# A Minibinder for the Chloroplast Ribosomal Protein L19

The target is the chloroplastic 50S ribosomal protein L19 of *Pinguiococcus pyrenoidosus*.

Target sequence: MTTLANEMKKELRQRQGIELPDYRVGDKVRVSFLQAKSEEKPDDYVGVIIANPKKGVDESILVRGVVKGDCFEVRVPLWSPLLKAVEILEPRCIHKGKKAGRRVRRSKLYYLRNREPSTYM

Starting minibinder: GDDDYENAPYRLEAVRSADGDFSERAVRRLRRRIARARSDDEVDDVAFDFARRRRDDDPITFNRTDKRGNRRMWIFSEGQYIYIRFRKQ

In silico complex, binder last:
């Protein structure tokens, strides 16, 4: 992705007024995202960020949670014009009880794919 | 070759779209790239890049892993979808 293309995506995001919080892998988030440019009302996706792949304007987050009672992962392109909001609901959500507040040490939490989201959300 | 697929950590099983078939060349390239992947990161990137390049609006994508490690991806935009299934072996 060229530097000019990166600048254009940043300008489009800023014109839409989208501000990303200081999210980290392991946070519980709500992502509001349109299915298409023709839609007016975004869908909300709630889950735990398990990865933050790619950099620059290709950057995305992988959010693992429950959608309509089923376990799904959504990959959210962070520079998409369809993205409307990212809200941190609970920082470091995967650390509960005695571990609450501890730093999340892994950059990828793919091991959570073997567990139901209810056990760590 | 075909022997690379048998020993690869990941194998493409199916790719479809609502709008028709992908070219034979595109499918072979996807299959090869999935077979070259050596981690969940890499295979997820391969599938994501394939799907997003067929769209101009940079949509959210859905993944689901079954008990056998199959992965599926959907892209939803105004009645369009791309379905990619691969397995971890």
């Amino acid at each position: 992705m060229t530097t000019l293309a990166n600048e254009m995506k940043k300008e489009l995001r800023q014109r839409q007024g989208i501000e990303l919080p200081d999210y980290r892998v392991g946070d519980k988030v709500r992502v509001s995202f349109l299915q298409a440019k023709s839609e007016e009302k975004p869908d909300d996706y709630v889950g735990v960020i398990i990865a933050n792949p790619k950099k620059g304007v290709d950057e995305s987050i992988l959010v693992r949670g429950v959608v309509k009672g089923d376990c799904f992962e959504v990959r959210v392109p962070l520079w998409s014009p369809l993205l409307k909001a990212v809200e941190i609901l609970e920082p470091r959500c995967i650390h509960k009880g005695k571990k609450a507040g501890r730093r999340v040490r892994r950059s990828k939490l793919y091991y959570l794919r073997n567990r139901e989201p209810s056990t760590y959300m | 070759g075909d022997d690379d697929y048998e020993n690869a950590p990941y194998r493409l099983e199916a790719v479809r779209s609502a709008d028709g078939d992908f070219s034979e060349r595109a499918v072979r390239r996807l299959r090869r790239r999935i077979a070259r992947a050596r981690s969940d990161d890499e295979v997820d990137d391969v599938a994501f890049d394939f799907a997003r390049r067929r769209r101009d609006d940079d949509p959210i994508t859905f993944n689901r892993t079954d008990k056998r490690g199959n992965r599926r991806m959907w892209i939803f935009s105004e009645g369009q979808y791309i379905y990619i299934r691969f397995r971890k072996q």

Everything below, structures and outcomes alike, is computational prediction; no binding has been measured in an assay.

## Helix 2, the 58 loop and strand 2

The first step combines F48H and R52K, both on the binder's helix 2. The predicted consequence is weakened binding. Phe48 lies against target Arg75, and His48 keeps that contact. Lys52 likewise keeps the salt bridge that Arg52 makes with target Asp58. The losses are elsewhere: the binder's Phe62 no longer reaches target Tyr45, and its Glu78 leaves target Ala36. One possible reason is that histidine is smaller and more polar than phenylalanine, and so covers Arg75 less well. The starting design remains the parent.

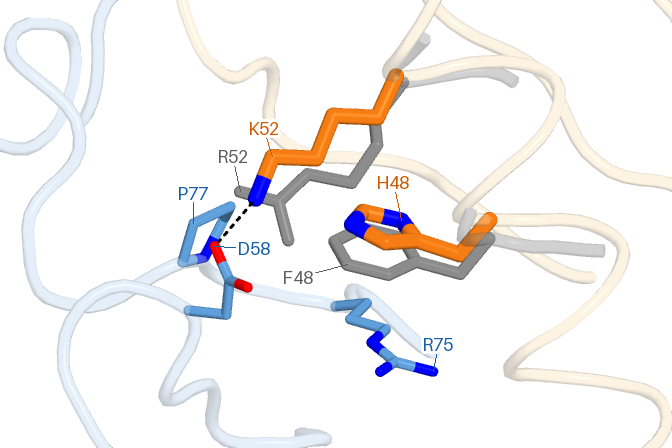
Close-up of F48H and R52K near target Asp58, Arg75 and Pro77, with the old side chains in gray, the new ones in orange and the target's residues in blue. Each close-up shows one of several predicted models, with close polar atoms joined by dashes; the text goes by what most predictions agree on, which may be fewer bonds.

The next step joins D58A, in a binder loop, to T61W, on strand 2. With these substitutions, the modelled association with the target seems to deteriorate. Asp58 sits against target Pro77 and Ser80, and its backbone hydrogen-bonds to Ser80; Ala58 keeps only slight contact, with Pro77 and Leu82. Thr61 pairs backbone to backbone with target Arg75. Trp61 gives up that pairing, although it gains Phe33, Tyr45, Phe72 and Val74. Tryptophan's bulk is perhaps poorly accommodated here. The parent is unchanged.

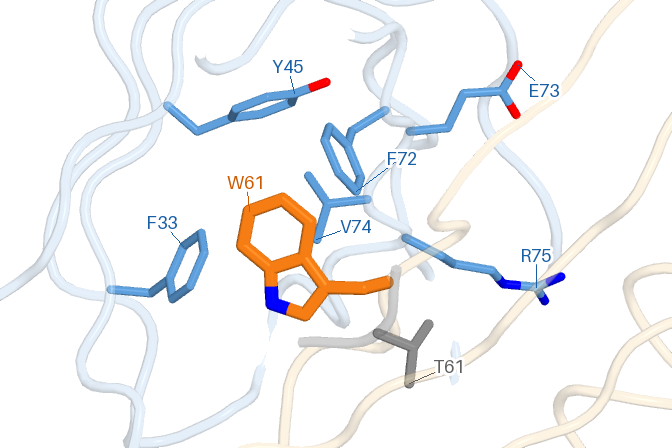
Close-up of T61W, with target Phe33, Tyr45, Phe72, Glu73, Val74 and Arg75.

N63G, on strand 2, is then tried with R71Q, on strand 3. In this variant, predicted recognition of the target is about as good as before. Asn63 pairs through its backbone with target Glu73, and Gly63 does the same. Arg71 lies near target Arg113, a like charge, while Gln71 has no lasting contact. It may be that little changes because the contact at 63 belongs to the backbone, not the side chain. Neither substitution is carried forward.

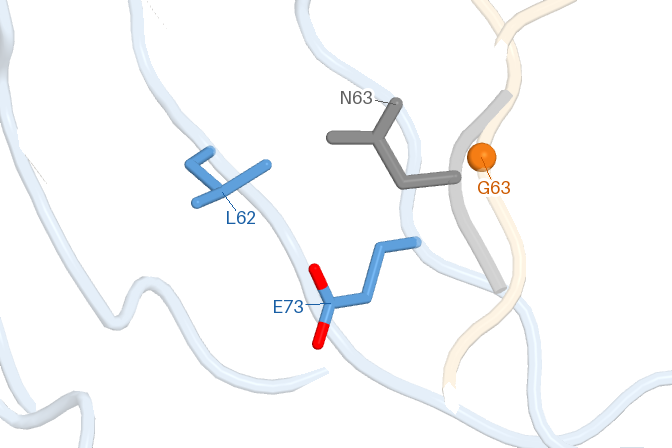
Close-up of N63G, with target Leu62 and Glu73.

## The acidic helix and its neighbouring strand

D44R, on helix 2, is paired with R64Q, on strand 2. For binding to the target, the pair is predicted to be severely harmful. In the parent, Asp44 forms a salt bridge with target Arg113, and Arg64 lies on target Phe72. The variant's placement is too uncertain for its new contacts to be read. Charge offers a plausible reason: Arg44 would put a positive group where a negative one had faced Arg113. The parent stays as it was.

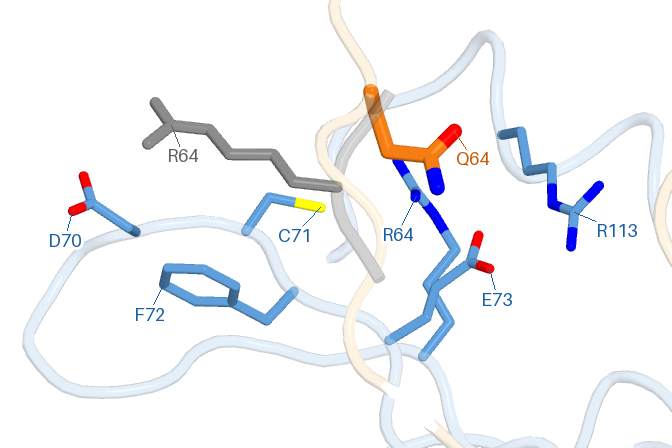
Close-up of R64Q, the variant laid onto the earlier design's pose, with target Asp70, Phe72, Glu73 and Arg113 among the residues drawn.

The following step takes D45T, on helix 2, together with P59S, in the loop before strand 2. Annotation: D45T with P59S, probably a much worse binder. Asp45 rests on target Lys54 and forms a salt bridge with target Arg75; Thr45 makes no lasting contact. Pro59 only grazes Phe33, Pro77 and Leu82, and Ser59 loses the last of these. Loss of the negative charge facing Arg75 is a likely contributor, though the two substitutions are not separated. The parent is kept.

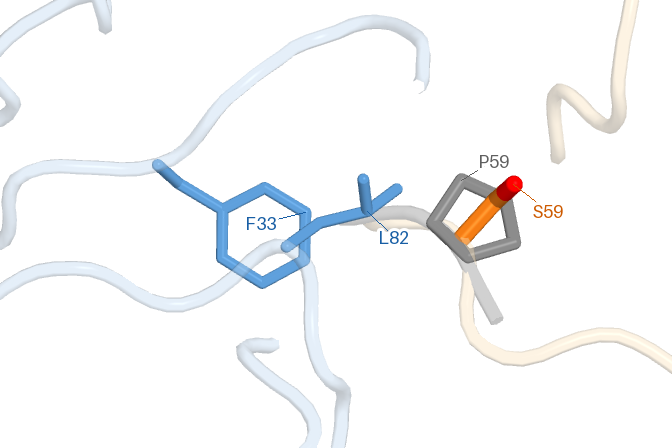
Close-up of P59S, with target Phe33 and Leu82.

F48W returns to the helix position facing Arg75, now alongside N63T on strand 2. Following these substitutions, the binder is predicted to bind the target more strongly. Trp48 keeps Phe48's contact with Arg75 and adds target Lys54 and Ser60. Thr63 retains the backbone pairing with Glu73. Elsewhere, the binder's Arg64 gains a salt bridge with target Asp70, and its Trp74 reaches Phe72. The larger aromatic surface of tryptophan may help, but the share owed to each substitution is unknown. Both are carried forward in a new parent.

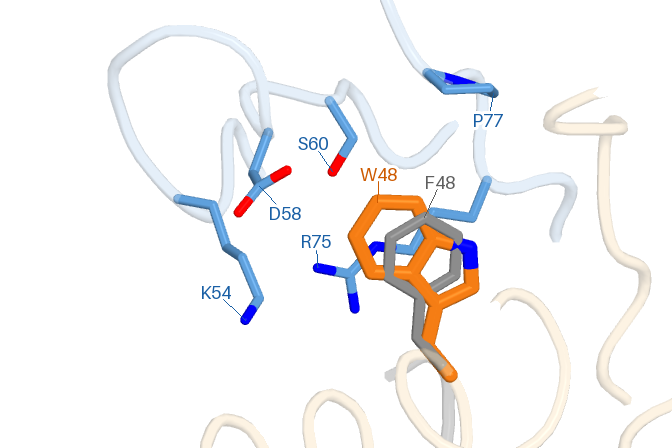
Close-up of F48W, with target Lys54, Asp58, Ser60, Arg75 and Pro77.

## Strand 2 and the loops at either end

T61M, on strand 2, is combined with E78D, in the loop after strand 3. The predicted consequence is weakened binding. The local contacts look favourable: Met61 keeps the backbone pairing with Arg75 and also covers its side chain, while Asp78 hydrogen-bonds to the backbone of target Lys37, where Glu78 has no lasting contact. Yet Asp44 loses its salt bridge with Arg113, and Asp45 and Trp48 both leave Lys54. Losing the charge pair at Arg113 may outweigh the local gains. The parent, with Trp48 and Thr63, stands.

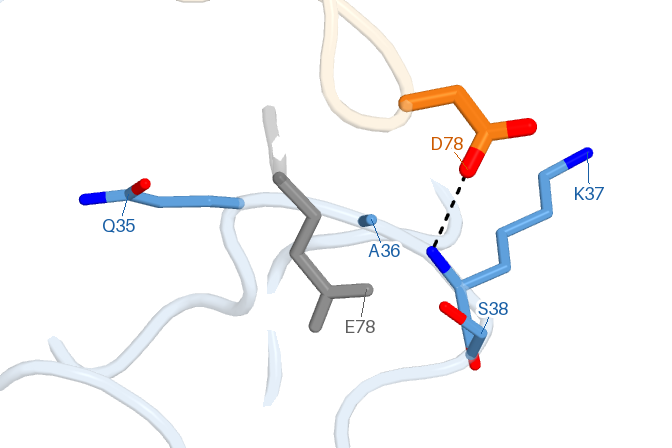
Close-up of E78D, the old binder laid onto the new pose, with target Gln35, Ala36, Lys37 and Ser38.

D58M, in the loop, and I60D, on strand 2, are introduced together. With them, the modelled association with the target seems to deteriorate greatly. Met58 loses the backbone hydrogen bond to Ser80 and most of Asp58's contact. Ile60 nestles among target Phe33, Tyr45, Val74 and Val76, whereas Asp60 touches only Glu73 and Val74, and lightly. Strand pairing between Thr61 and Arg75 disappears too. A charged carboxylate is probably ill suited to this largely nonpolar patch. The parent is retained.

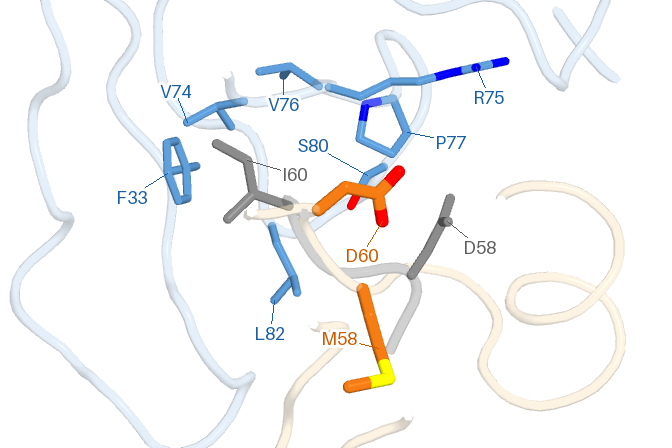
Close-up of I60D and D58M, with target Phe33, Val74, Arg75, Val76, Pro77, Ser80 and Leu82.

I60R is next, tested with its strand neighbour F62Y. In this variant, predicted recognition of the target is poorer. Arg60 gains a salt bridge with target Asp43 and hydrogen bonds to Tyr45 and to the backbone of Phe33, but leaves Val76. Tyr62 gains a hydrogen bond to Tyr45, but loses Phe72, which Phe62 had touched. The contacts alone do not explain the decline; the cost of placing polar groups against a mostly nonpolar surface is one possibility. The parent does not change.

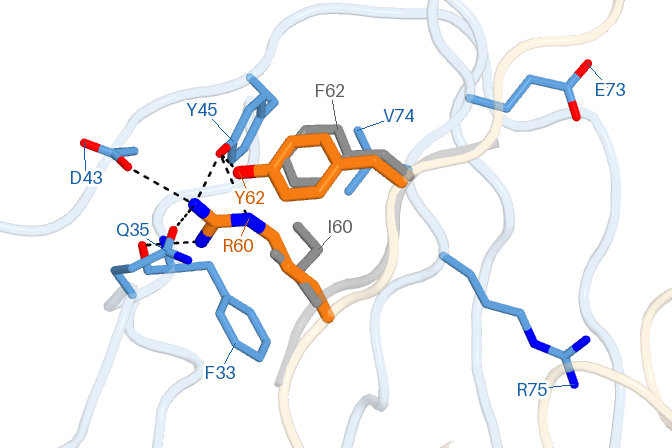
Close-up of I60R and F62Y, with target Phe33, Gln35, Asp43, Tyr45, Glu73, Val74 and Arg75.

## Position 62 and its surroundings

F62L, on strand 2, is joined by R71E, on strand 3. For binding to the target, the pair is predicted to be severely harmful. Leu62 keeps Phe72 and Val74 but loses Tyr45. Arg71, which in this parent forms a salt bridge with target Glu73 despite lying near Arg113, gives way to a glutamate without lasting contact. The binder's Ile60 also leaves Tyr45 and Val74. Leucine's smaller, non-aromatic side chain may fill the site less well, but the reversed charge at 71 could matter as much. The parent remains.

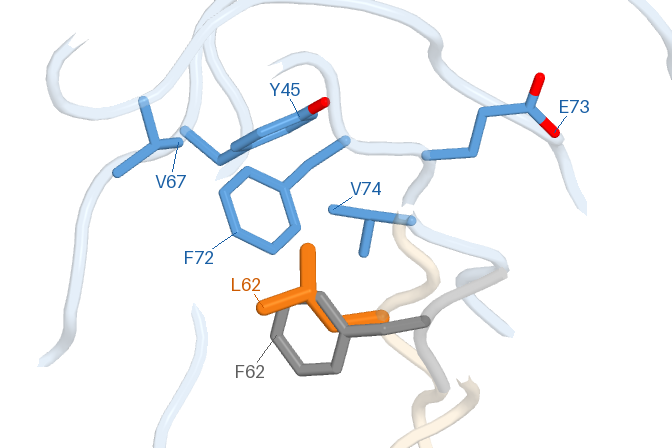
Close-up of F62L, with target Tyr45, Val67, Phe72, Glu73 and Val74.

Position 62 changes again in the next step, with F62I set beside D49M on helix 2. Annotation: D49M with F62I, probably a much worse binder. Asp49's salt bridge with target Lys54 has no replacement in Met49. Ile62 holds Tyr45 and Val74 and gains Phe33, but gives up Phe72. The whole binder shifts, and Asp40 and Asp41 lose their salt bridges with target Arg113 and Lys108. Removing a negative charge that faces a lysine is a likely part of the cause. Neither substitution is kept.

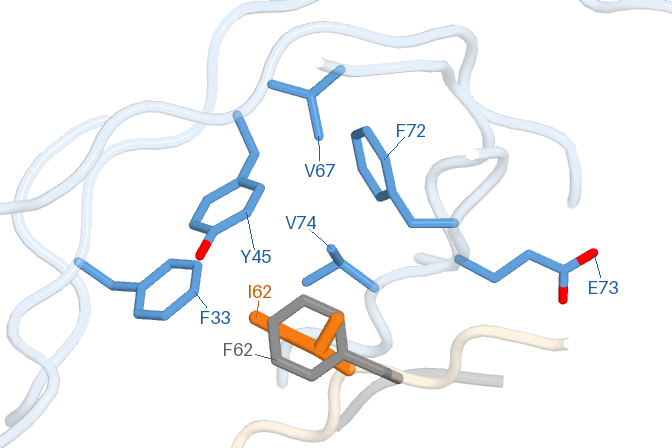
Close-up of F62I, with target Phe33, Tyr45, Val67, Phe72, Glu73 and Val74.

T61A and R71A trim two side chains, on strands 2 and 3. Following these substitutions, the binder is predicted to bind the target more weakly. Ala61 preserves the backbone pairing with Arg75, but Ala71 loses the salt bridge with Glu73. Asp45 and Trp48 leave Lys54, and Trp48 also leaves Ser60, though it gains Pro77. The missing charge pair at Glu73 is a reasonable partial explanation. The parent still carries Thr61 and Arg71.

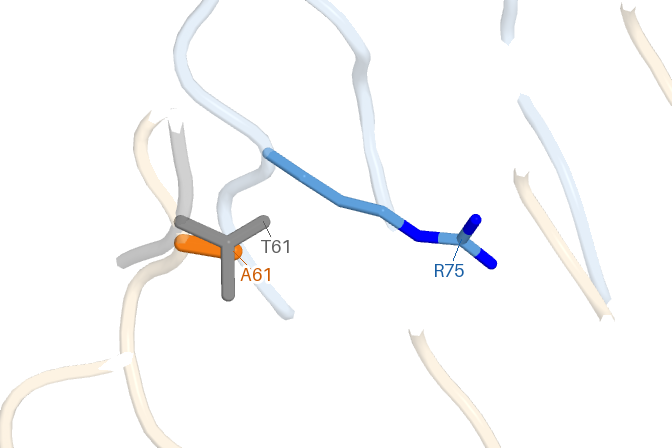
Close-up of T61A, with target Arg75.

## From Arg75 to Arg113

T61M reappears, this time with T65I, further along strand 2. The predicted consequence is strengthened binding. Met61 pairs with Arg75 through its backbone, as Thr61 does, and adds side-chain contact with the same residue. Ile65 rests on target Arg113, where Thr65 has no lasting contact. Trp48 trades Lys54 for Pro77, and Phe62 gains Phe33. Larger side chains covering the two arginines may account for the improvement; T61M accompanies a decline when paired with E78D, so its effect seems to depend on context. Both substitutions enter the parent.

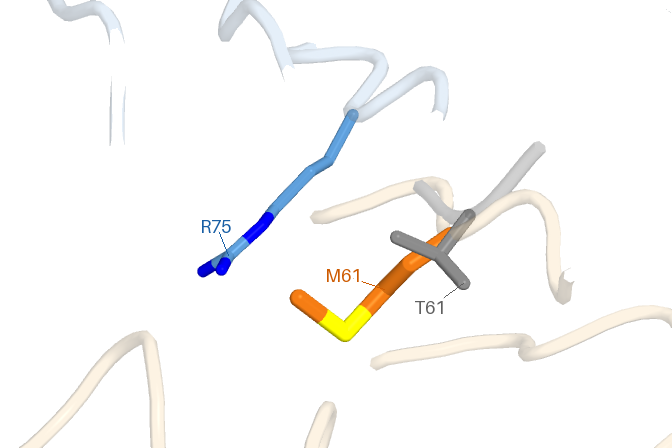
Close-up of T61M, with target Arg75.

D44L, on helix 2, is tested with F76R, on strand 3. With this pair, the modelled association with the target seems to deteriorate greatly. Leu44 only brushes Leu62, Arg75 and Arg113, and the salt bridge with Arg113 is gone. Arg76, by contrast, gains a salt bridge with Asp43 and a hydrogen bond to Tyr45, where Phe76 had only grazed Gln35. These gains do not rescue the design, perhaps because leucine has no charge to offer Arg113. The parent is unaltered.

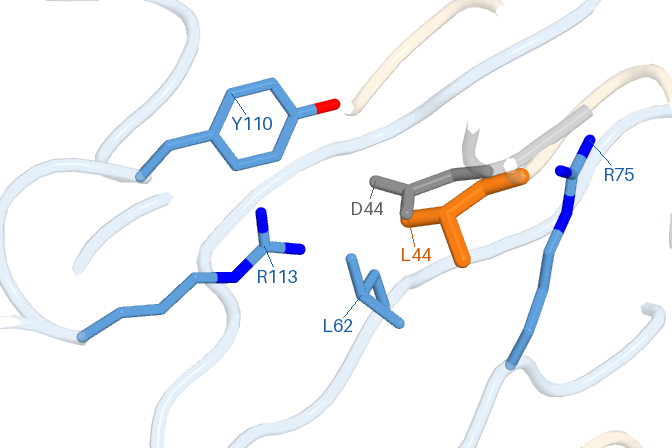
Close-up of D44L, with target Leu62, Arg75, Tyr110 and Arg113.

E13R, on strand 1, accompanies T63N, which restores the original residue at 63. In this variant, predicted recognition of the target is much poorer. Residue 13 makes no lasting contact before or after, and Asn63 keeps the backbone pairing with Glu73. The contacts therefore do not explain so large a drop. Exchanging an acidic residue for a basic one, on a binder that faces many target lysines and arginines, may contribute. Thr63 and Glu13 stay in the parent.

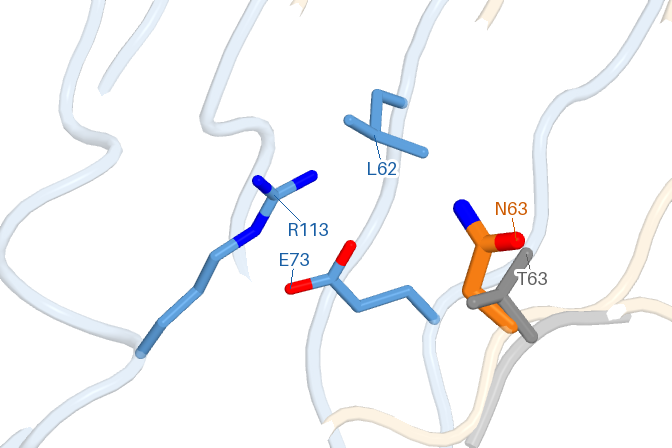
Close-up of T63N, with target Leu62, Glu73 and Arg113.

## The Lys37 loop and the face of strand 2

R64A, on strand 2, is combined with E78D, seen earlier in the loop after strand 3. For binding to the target, the pair is predicted to be beneficial. Ala64 gives up Arg64's salt bridge with Asp70 but still touches Phe72. Asp78 hydrogen-bonds to the backbone of Lys37 and lies against that residue, which Glu78 had only skimmed. Next to it, the binder's Gly79 gains backbone pairing with target Gln35. The new polar contact at Lys37 may compensate for the lost charge pair, although the two effects cannot be separated. Both substitutions join the parent.

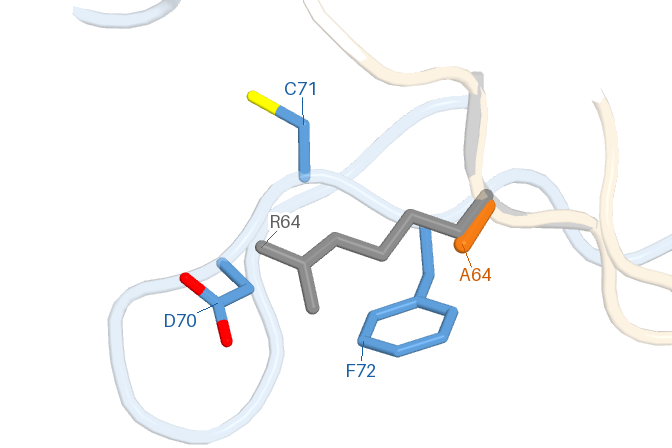
Close-up of R64A, with target Asp70, Cys71 and Phe72.

W48R, on helix 2, is tried with M61Q, on strand 2. Annotation: W48R with M61Q, probably a much worse binder. Arg48 still lies on Arg75, but as a like charge, and it abandons Ser60 and Pro77. Gln61 keeps its backbone pairing with Arg75 but not the side-chain contact. Asp44 loses both its backbone hydrogen bond to Arg75 and its salt bridge with Arg113. Repulsion between Arg48 and Arg75 is a likely factor. The parent keeps Trp48 and Met61.

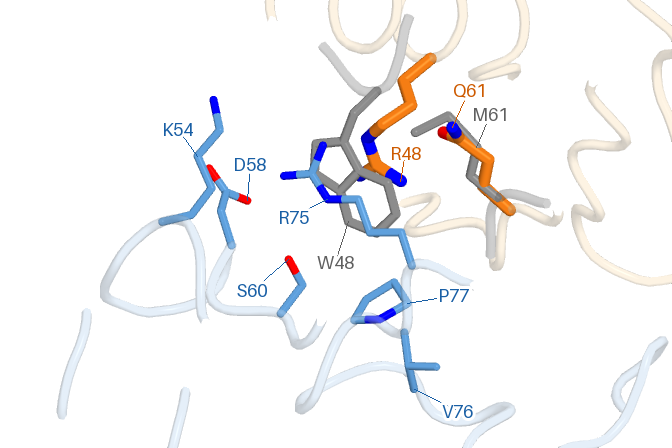
Close-up of W48R and M61Q, with target Lys54, Asp58, Ser60, Arg75, Val76 and Pro77.

D49L, on helix 2, is paired with F62M, on strand 2. Following these substitutions, the binder is predicted to bind the target much more weakly. Leu49 cannot replace Asp49's salt bridge with Lys54. Met62 gains Phe72 but loses Tyr45, while Asp57's salt bridge with Lys37 also vanishes. Loss of the negative charge opposite Lys54 probably contributes, as it may with D49M, but a change at 62 is present both times. The parent is retained.

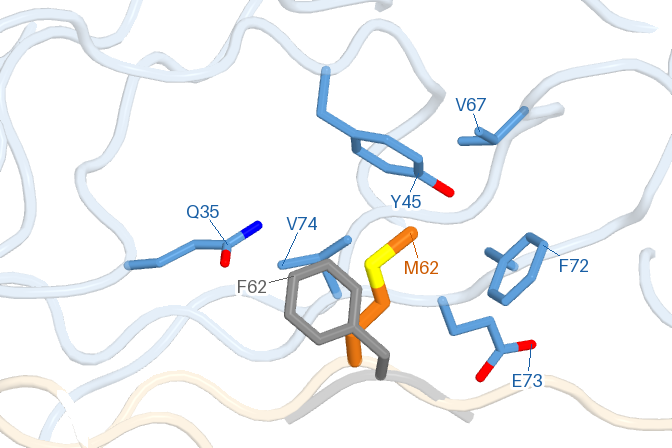
Close-up of F62M, with target Gln35, Tyr45, Val67, Phe72, Glu73 and Val74.

The best design overall is thus the one completed by R64A and E78D. It carries F48W, T61M, N63T, R64A, T65I and E78D, and is predicted to bind far better than the starting design.

Final design: GDDDYENAPYRLEAVRSADGDFSERAVRRLRRRIARARSDDEVDDVAWDFARRRRDDDPIMFTAIDKRGNRRMWIFSDGQYIYIRFRKQ

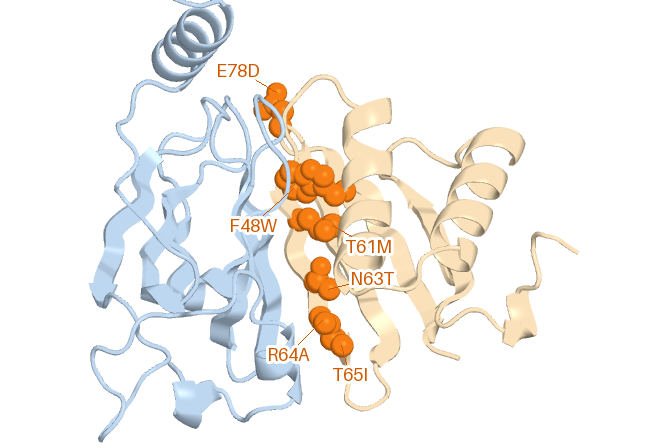
The whole final complex, with the target in pale blue, the binder in pale orange and the side chains that differ from the start as orange spheres.

## What this target wants from a binder

The predictions favor an acidic helix against the target's basic surface. In the final model, Asp40, Asp41, Asp44, Asp45 and Asp49 face Arg113, Lys108, Arg75 and Lys54. Replacements at 44, 45 and 49 all accompany large predicted losses, though always with a second substitution; 40 and 41 are untested. Position 48 appears to want a broad aromatic side chain over Arg75, and a positive charge there is best avoided.

On strand 2, position 60 favors a nonpolar residue such as isoleucine, and position 62 favors phenylalanine: tyrosine, leucine, isoleucine and methionine all accompany declines. Backbone pairing at 61 and 63 should be preserved. Methionine at 61 and isoleucine at 65 look useful together, while alanine is tolerated at 64 in the best design. Position 63 is less clear, since glycine is neutral in one setting and asparagine accompanies a large loss in another.

In the loops, aspartate is favored at 58, beside Pro77 and Ser80, and at 78, where it reaches the backbone of Lys37, though its benefit at 78 depends on context. Arg71 is best left in place, with doubt, since glutamine there makes little difference. Above all, the predictions advise against positive charge near Arg75 and Arg113, and against polar or charged side chains in the patch around Phe33 and Val74, even when they gain new hydrogen bonds.